# An antibody Fv against a Bacillaceae single-stranded DNA-binding protein: the interface, swap by swap

The target is a single-stranded DNA-binding protein from Bacillaceae; the sequence shown may be one domain of it. Proteins of this family coat and protect exposed single-stranded DNA. The binder is an antibody Fv, a heavy and a light variable domain. Every structure and every binding outcome here is a prediction computed from modelled complexes; none is a laboratory measurement.

Target sequence: MLNNCTFIGRLTRDPELKYLPSGMAIVSFTLAVNRFKKDETDFLQIKAFKKQAENAANYLNKGSMCAVDCRVQTGSYEKDDGQKVYTTDFIAHQVVFLDSKNSSNSNQSQKHEPLVITDEDIPF

Starting binder sequence, heavy then light: VH: QVQLVQSGAEVRKPGASVKVSCKASGDTSTDYIFSWVRQAPGQGLEWMGGILPEDGDTNYAQAFQGRVTITANESTSTAYMELSSLRSEDTAIYYCARSNVLLPVLRYWGAGTLVTVSS VL: DIQMTQSPSTLSASIGDRVTITCRASEGINSNLAWYQQKPGKAPKLLIYKASNLESGAPSRFSGSGSGTDFTLTISSLQPDDFATYYCQQNLSKSWTFGGGTKLEIK

Predicted structure:
């Protein structure tokens, strides 16, 4: 059945690359996606696997812009008392890098870092 | 509720091989990864490797590379660990554990299988 | 491989004491750390995941903290049921590794 969502946003921090016990790569990162109303932002936790995970970890950094084509995956696990904990995950099957490779050259003018999304932009 | 049932205790001579099984029951989800962890008498825990049964992808700790083979049968929800060229220091309890791919922690454990290697 | 160093290796404490066990990773692992409790003759049991999240069913007297390389497991008021060996474990890299364990003995 239909299960798809697409987001464009900027990473709030560097992606986190991990490896499952099988050796499969998994990456986690959060996208800041601005709403229509200025100063309001959605923070979406994205996961990707395998080659997409390694590519994301290699080419994305804090402040990078990307587009993700995701499916929503729900799950649950049972607590010791029998109560279930329900989960929702955004699983990207495609990550499109929207910053050019030449953006690092344009930053040579006086910036040592790419565009930075500060912690003040993340509600906690 | 997921339960992991391991095969029974084994005794082997040095140089032999042993194969231990781990069957998951109660939950037939395919998004699980099996790991094998051993514990020698009076010693700590040592991760040996893991497998994603859906794809058959495996990964082994360096200390066991070349001696361990982990396999799985997805249709029976069973993982296997075979350790070859056994030495007396391979005497240990061998645990299987199972984790979800999206939160990979060792939440479900088998009771362990004692493997004794002696002349 | 990422080495996990636990201290102390053995700890003696009295019922009611506040107990602290430390774990250090040889390189940064962010919050990719789990704590396990193991009682004699039993399989390990997950206690804490992602450094600070208490596993369902674990007593609220257990807490975890830390990030990067330095992590702590705390038992706020030691109970008789807490007599066990505790292991930390990193799950960031391809080769998962455990700390050497901390055996908690009741004085």
């Amino acid at each position: 059945m239909l299960n798809n969502c697409t987001f464009i946003g900027r990473l709030t921090r560097d992606p986190e690359l991990k490896y499952l016990p099988s050796g499969m790569a998994i990456v986690s990162f959060t996208l800041a996606v601005n709403r229509f109303k200025k100063d309001e932002t959605d923070f979406l936790q994205i996961k990707a696997f395998k080659k997409q995970a390694e590519n994301a970890a290699n080419y994305l950094n804090k402040g990078s812009m990307c587009a993700v084509d995701c499916r929503v995956q729900t799950g649950s696990y049972e607590k010791d008392d029998g109560q279930k904990v329900y989960t929702t995950d955004f699983i990207a099957h495609q990550v499109v890098f929207l910053d050019s490779k030449n953006s690092s050259n344009s930053n040579q003018s006086q910036k040592h870092e790419p565009l930075v999304i500060t912690d003040e932009d993340i509600p906690f | 509720q997921v339960q992991l049932v391991q095969s029974g205790a084994e005794v082997r001579k040095p140089g032999a091989s042993v194969k231990v099984s781990c069957k998951a029951s109660g939950d037939t989800s395919t998004d699980y990864i099996f790991s094998w962890v051993r514990q020698a008498p009076g010693q700590g825990l040592e991760w040996m490797g893991g497998i994603l049964p859906e794809d058959g992808d495996t990964n082994y700790a360096q200390a066991f590379q070349g001696r361990v083979t982990i396999t799985a049968n997805e249709s029976t929800s069973t993982a296997y660990m075979e350790l070859s060229s056994l030495r007396s220091e391979d005497t240990a309890i061998y645990y299987c554990a199972r984790s979800n791919v999206l939160l990979p922690v060792l939440r479900y454990w088998g009771a362990g299988t004692l493997v004794t290697v002696s002349s | 491989d990422i080495q996990m160093t636990q201290s102390p290796s053995t700890l003696s404490a009295s019922i009611g004491d506040r107990v602290t066990i430390t774990c250090r990773a040889s390189e940064g692992i962010n919050s990719n750390l789990a704590w396990y409790q193991q009682k004699p003759g039993k399989a390990p049991k997950l206690l804490i995941y992602k450094a600070s999240n208490l596993e369902s069913g674990a007593p609220s007297r257990f807490s975890g903290s830390g990030s990067g390389t330095d992590f702590t497991l705390t038992i706020s008021s030691l109970q008789p049921d807490d007599f066990a060996t505790y292991y930390c474990q990193q799950n960031l890299s391809k080769s998962w590794t455990f700390g050497g364990g901390t055996k908690l003995e009741i004085k």

Residue numbers run sequentially along each chain as shown, not in an antibody numbering scheme.

The site is mostly strand surface. Its centre is a stretch of the target from Leu17 to Ile26, where the exposed side chains of Lys18, Tyr19, Leu20 and Pro21 lie close together. Around it are Lys47, Phe49, Asp89 and Ile91, with Lys50 and Asp80 in nearby loops. It is therefore a greasy surface dotted with charges, lysines above all.

In the starting model, heavy Ile33, Trp47, Val101, Leu102 and Pro104 cover the greasy part, while heavy Asp55 forms a salt bridge with the target's Lys50. The light chain works around Lys18 and Tyr19 through Asn32, Leu92, Lys94 and Trp96. This starting design is the first incumbent, and each trial is compared with the incumbent of its moment.

## Heavy CDR-H1 above Leu20 and Pro21

Trial 1 makes one swap, heavy p.Ile33Val. The variant is more likely to bind, by the model, and becomes the incumbent. Ile33 sits in CDR-H1 and rests against the target's Leu20 and Pro21. Val33 touches the same two residues, so the listed contacts do not explain the gain. What they do show is that a slightly smaller greasy side chain still suits this greasy patch.

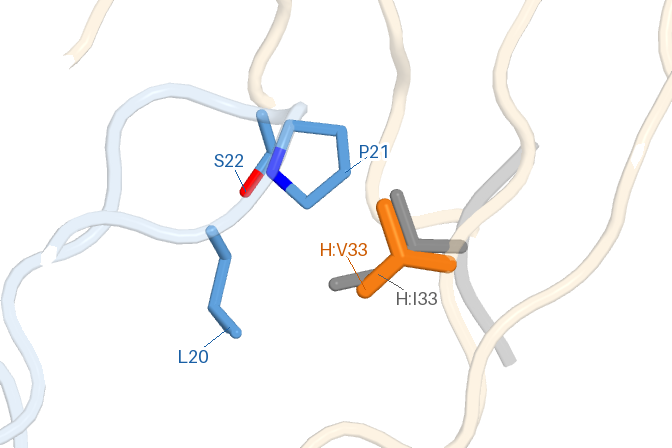
Close-up of heavy p.Ile33Val beside the target's Leu20, Pro21 and Ser22, with the old side chain gray, the new one orange and the target's residues blue. Each close-up shows one of several predicted models, with close polar atoms joined by dashes; the discussion ignores those that don't recur across predictions.

Trial 2 pairs heavy p.Asp27Gly with light p.Lys94Ile. Together they are predicted to be tolerated, with no clear change in rank, and the incumbent stays. Asp27, in CDR-H1, only grazes the target's Ser76, and Gly27 has no steady contact at all. In CDR-L3, Lys94 lies against the target's Tyr19; Ile94 keeps that contact and adds Gly23. Heavy Gly50 also gains a backbone-to-backbone hydrogen bond with Pro21. Isoleucine can probably replace the greasy part of lysine's side chain against Tyr19, but a paired trial cannot rule out two small effects cancelling.

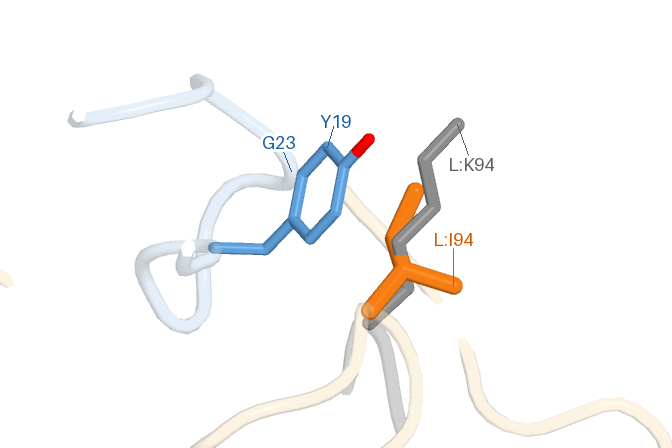
Close-up of light p.Lys94Ile beside the target's Tyr19 and Gly23.

## Heavy Gly50 and the light-chain loops around Lys18

Trial 3 combines heavy p.Gly50His with light p.Asn91Gln. The pair ranks far worse in the predictions, and the incumbent is kept. Gly50, in CDR-H2, lies close to the target's Pro21 and Ser22 with only light contact. Asn91, in CDR-L3, is similarly placed beside Lys18 and Tyr19. With both swaps in, the model no longer settles on a dependable placement, so there are no new contacts to read. Both replacements are larger than the originals, and crowding is a reasonable inference, though the trial cannot say at which position.

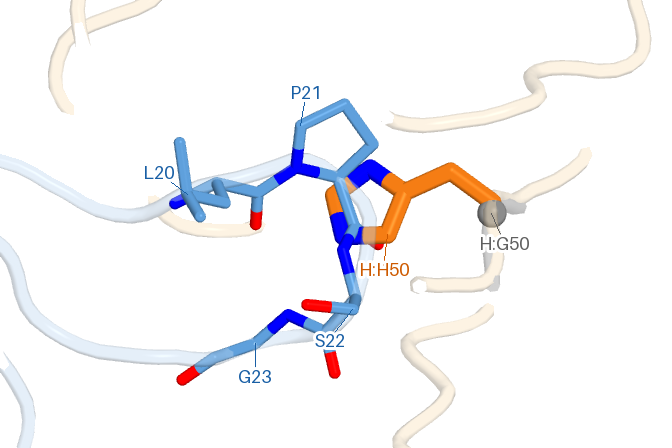
Close-up of heavy p.Gly50His, laid onto the earlier design's pose, beside the target's Leu20, Pro21, Ser22 and Gly23.

Trial 4 brings in light p.Asn32Arg and light p.Ser56His. Predicted affinity decreases sharply, and neither swap is carried forward. In the incumbent, Asn32 of CDR-L1 hydrogen-bonds to the target's Glu16 and Lys18 and also rests against Lys18. Ser56 of CDR-L2 sits against Lys79. The variant has no trustworthy pose. Arg32 would place a positive charge near the positive Lys18, which may contribute to the loss, but the part played by His56 is not separated out.

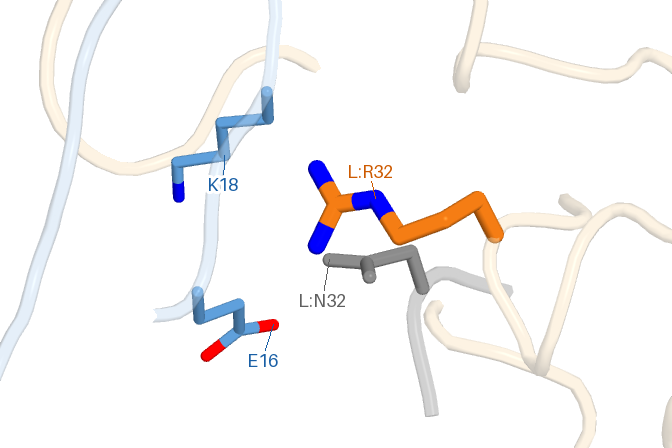
Close-up of light p.Asn32Arg beside the target's Glu16 and Lys18.

Trial 5 joins heavy p.Asp31Arg to heavy p.Gly50Glu. The combination is predicted to be strongly damaging, and the incumbent stands. Asp31, in CDR-H1, has only a slight contact with the target's Gln73 in the incumbent, and Gly50 again lies by Pro21 and Ser22. Once more the model gives no reliable arrangement. This is the second large loss in which Gly50 gives way to a bigger side chain, which fits the idea that space is short there. Since Arg31 came along too, that remains a suspicion.

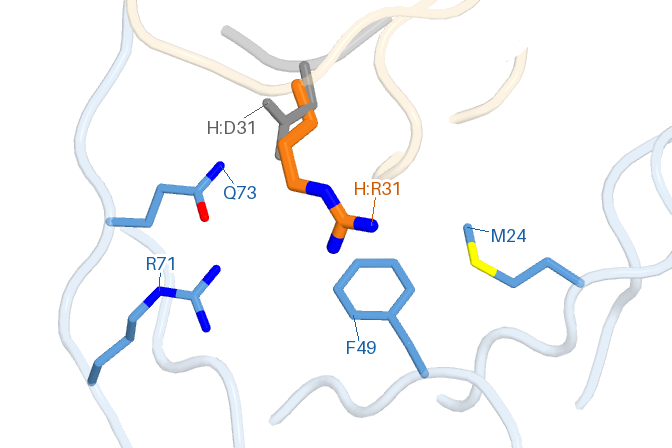
Close-up of heavy p.Asp31Arg beside the target's Met24, Phe49, Arg71 and Gln73.

Trial 6 changes two CDR-L3 residues, light p.Asn91Tyr and light p.Trp96Leu. By the model the variant is much less likely to bind, so the incumbent is unchanged. Trp96 does two jobs: its side chain hydrogen-bonds to the backbone of the target's Tyr19, and its rings cover Pro21. Leucine is greasy but cannot form a side-chain hydrogen bond, so at least one of those jobs should be lost. Asn91 has only light contact with Lys18 and Tyr19, and tyrosine is much bulkier. Either swap could be responsible, and with no dependable pose the two cannot be told apart.

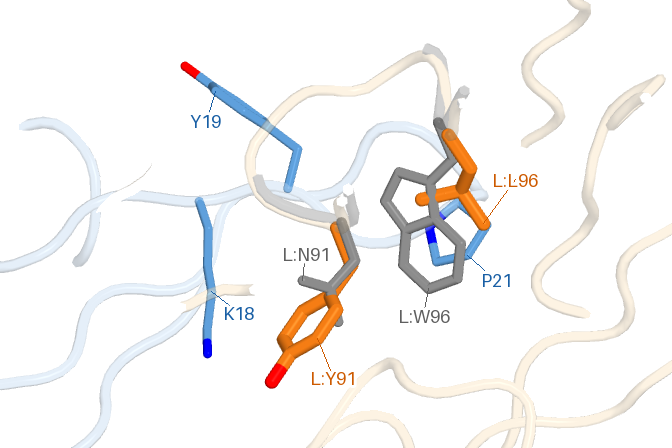
Close-up of light p.Asn91Tyr and light p.Trp96Leu beside the target's Lys18, Tyr19 and Pro21.

## CDR-H3 and CDR-L3 along the strands

Trial 7 tests heavy p.Leu102Met alone. It ranks level with the incumbent in the predictions and does not replace it. Leu102, in CDR-H3, lies against the target's Phe49, Asp89 and Ile91, while its backbone hydrogen-bonds to Lys47. Met102 keeps every one of these contacts. The likely reason is simple: methionine is also greasy and of similar size, and the hydrogen bond does not depend on the side chain.

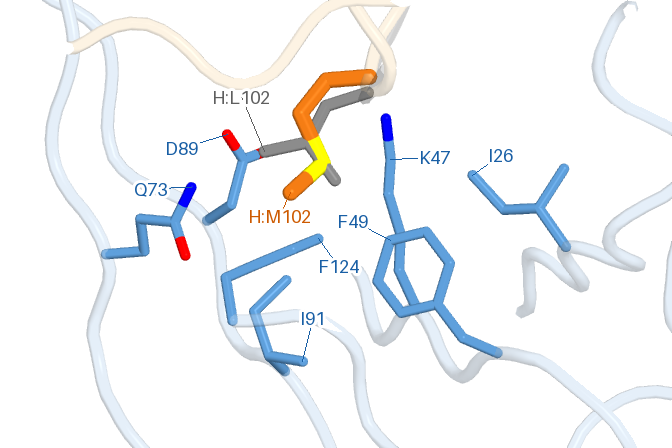
Close-up of heavy p.Leu102Met beside the target's Ile26, Lys47, Phe49, Gln73, Asp89, Ile91 and Phe124.

Trial 8 tests light p.Leu92Tyr alone. Predicted affinity is lower, and the incumbent holds. Leu92, in CDR-L3, rests on the target's Lys18 and shares a backbone-to-backbone hydrogen bond with Tyr19. Tyr92 loses both and merely skims Leu17, Lys18 and Tyr19. The bulkier aromatic side chain probably does not fit as closely, and the loop's backbone contact goes with it.

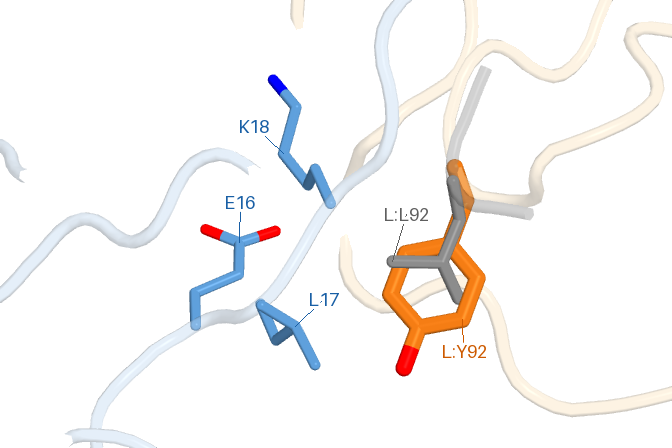
Close-up of light p.Leu92Tyr beside the target's Glu16, Leu17 and Lys18.

## The rim of CDR-H1 and the edge of CDR-L3

Trial 9 is heavy p.Thr30Val. The swap is predicted to be neutral, and the incumbent remains. Thr30 sits in CDR-H1 without a steady target contact, and Val30 has none either. Exchanging a polar side chain for a greasy one of similar size probably matters little where the target is not engaged.

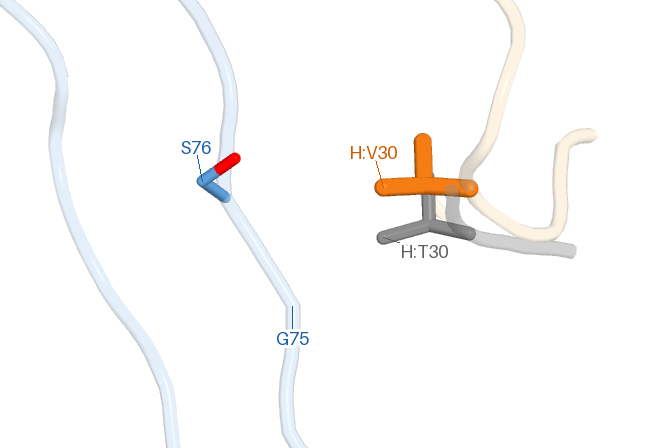
Close-up of heavy p.Thr30Val near the target's Gly75 and Ser76.

Trial 10 returns to CDR-L3 with light p.Lys94Phe. On its own, this swap ranks far worse by the model, and it is dropped. Lys94 lies along the target's Tyr19, where an aromatic partner might look attractive. Instead, the model finds no placement it can trust. Isoleucine was tolerated here in company with another swap, so loss of lysine's charge is unlikely to be the whole story; phenylalanine's bulk is the likelier problem.

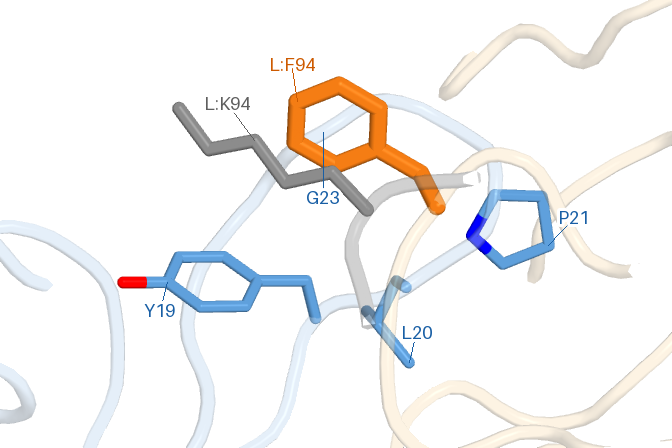
Close-up of light p.Lys94Phe beside the target's Tyr19, Leu20, Pro21 and Gly23.

Trial 11 puts together heavy p.Ile51Asn and heavy p.Val101Trp. The pair is predicted to be severely damaging, and the incumbent stays. Ile51, in CDR-H2, just brushes the target's Ser22, as does Asn51. Val101, in CDR-H3, covers Leu20 and Phe49, and Trp101 still does. Elsewhere, heavy Pro104 picks up Lys18 while light Asn32 stops resting on it. These modest shifts do not explain so large a fall, and the trial does not show which swap causes it.

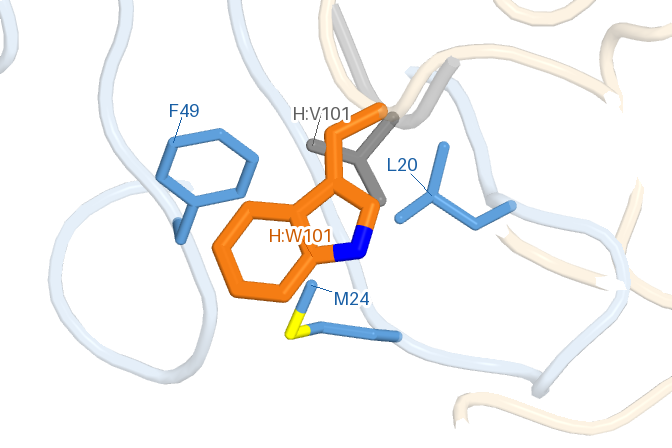
Close-up of heavy p.Val101Trp beside the target's Leu20, Met24 and Phe49.

Trial 12 is light p.Lys94Thr. It is less likely to bind, by the model, and the incumbent is retained. Thr94 still touches the target's Tyr19, but changes appear elsewhere: heavy Val33 leaves Leu20, light Asn32 no longer rests on Lys18, and heavy Pro104 moves onto Lys18. Threonine is shorter than lysine and offers less greasy surface to Tyr19, which may weaken this edge.

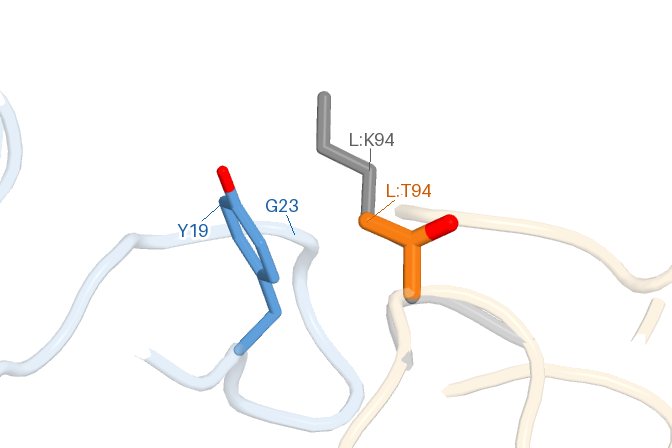
Close-up of light p.Lys94Thr beside the target's Tyr19 and Gly23.

Trial 13 is heavy p.Ser35Gly. The swap is predicted to be damaging, though not drastically, and is not kept. Ser35, in CDR-H1, makes slight contact with the target's Pro21; Gly35, lacking a side chain, makes none. The same three changes seen with Thr94 appear again at Val33, Asn32 and Pro104. Losing even a small side chain beneath Pro21 may loosen the fit, but the direct contact lost is minor.

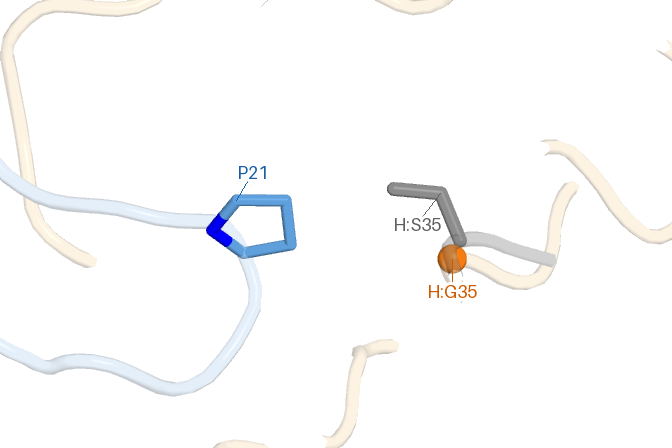
Close-up of heavy p.Ser35Gly beside the target's Pro21.

## CDR-H2 and CDR-L3 at Ser22 and Lys18

Trial 14 unites heavy p.Thr58Ser and light p.Asn91Asp. The pair is predicted to be advantageous and becomes the incumbent. In CDR-H2, Ser58 brushes the target's Ser22 just as Thr58 does. The clear change is in CDR-L3, where Asn91 has only light contact with Lys18 and Tyr19. Asp91 forms a salt bridge with Lys18, and its backbone hydrogen-bonds to the same residue.

Heavy Asn59 also gains a side-chain hydrogen bond to the backbone of Pro21. In exchange, heavy Val33 loses Leu20 and light Asn32 loses its hydrogen bond to Glu16. A negative charge facing a lysine is the most natural explanation for the gain, but Ser58 was not tested separately.

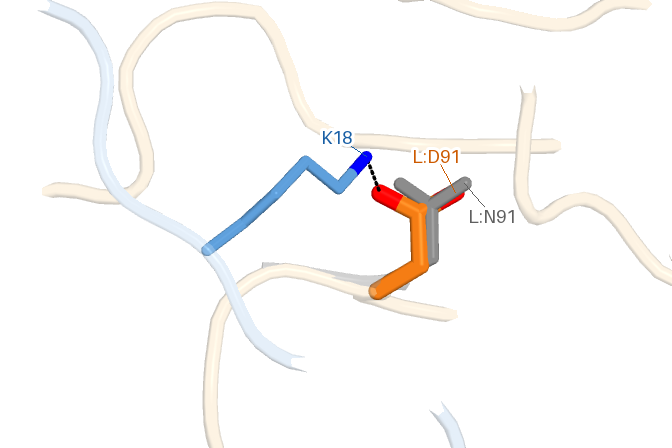
Close-up of light p.Asn91Asp beside the target's Lys18.

The overall best design is therefore the start plus heavy p.Ile33Val, heavy p.Thr58Ser and light p.Asn91Asp. It ranks better than the start in the predictions, with moderate confidence in its modelled interface.

Final binder sequence, heavy then light: VH: QVQLVQSGAEVRKPGASVKVSCKASGDTSTDYVFSWVRQAPGQGLEWMGGILPEDGDSNYAQAFQGRVTITANESTSTAYMELSSLRSEDTAIYYCARSNVLLPVLRYWGAGTLVTVSS VL: DIQMTQSPSTLSASIGDRVTITCRASEGINSNLAWYQQKPGKAPKLLIYKASNLESGAPSRFSGSGSGTDFTLTISSLQPDDFATYYCQQDLSKSWTFGGGTKLEIK

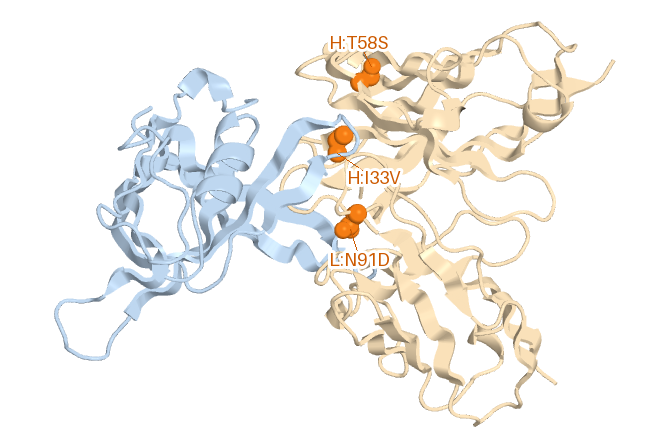
The whole final complex, with the target pale blue, the binder pale orange and the side chains that differ from the start shown as orange spheres.

## What this target wants from a binder

The predictions favor a compact, greasy heavy-chain centre. Position 33 accepts valine against Pro21, and position 102 accepts leucine or methionine against Phe49 and Ile91. Heavy Val101 is best left alone until tryptophan is tested there by itself. Heavy Gly50 is also best kept: histidine and glutamate both coincide with large predicted losses, though each arrived with another swap. Serine is favored over glycine at heavy 35.

On the light chain, Lys18 is the residue to satisfy. The predictions favor a short, negative aspartate at position 91, while the larger glutamine and tyrosine appear only in pairs that fall sharply. Asparagine at 32 and leucine at 92 are worth keeping, and extra positive charge near Lys18 looks risky. Trp96 pairs greasy contact with a hydrogen bond, so it too merits keeping, although its replacement was never isolated.

Light position 94 needs a side chain that lies along Tyr19 without crowding: lysine is favored, isoleucine looks acceptable, threonine is poorer and phenylalanine much poorer. Heavy Thr30, away from the target, has little influence. A broader lesson is that a kept contact does not guarantee a kept ranking, nor does a lost one condemn a design: Val33 lets go of Leu20 in variants that rank worse and also in the best one.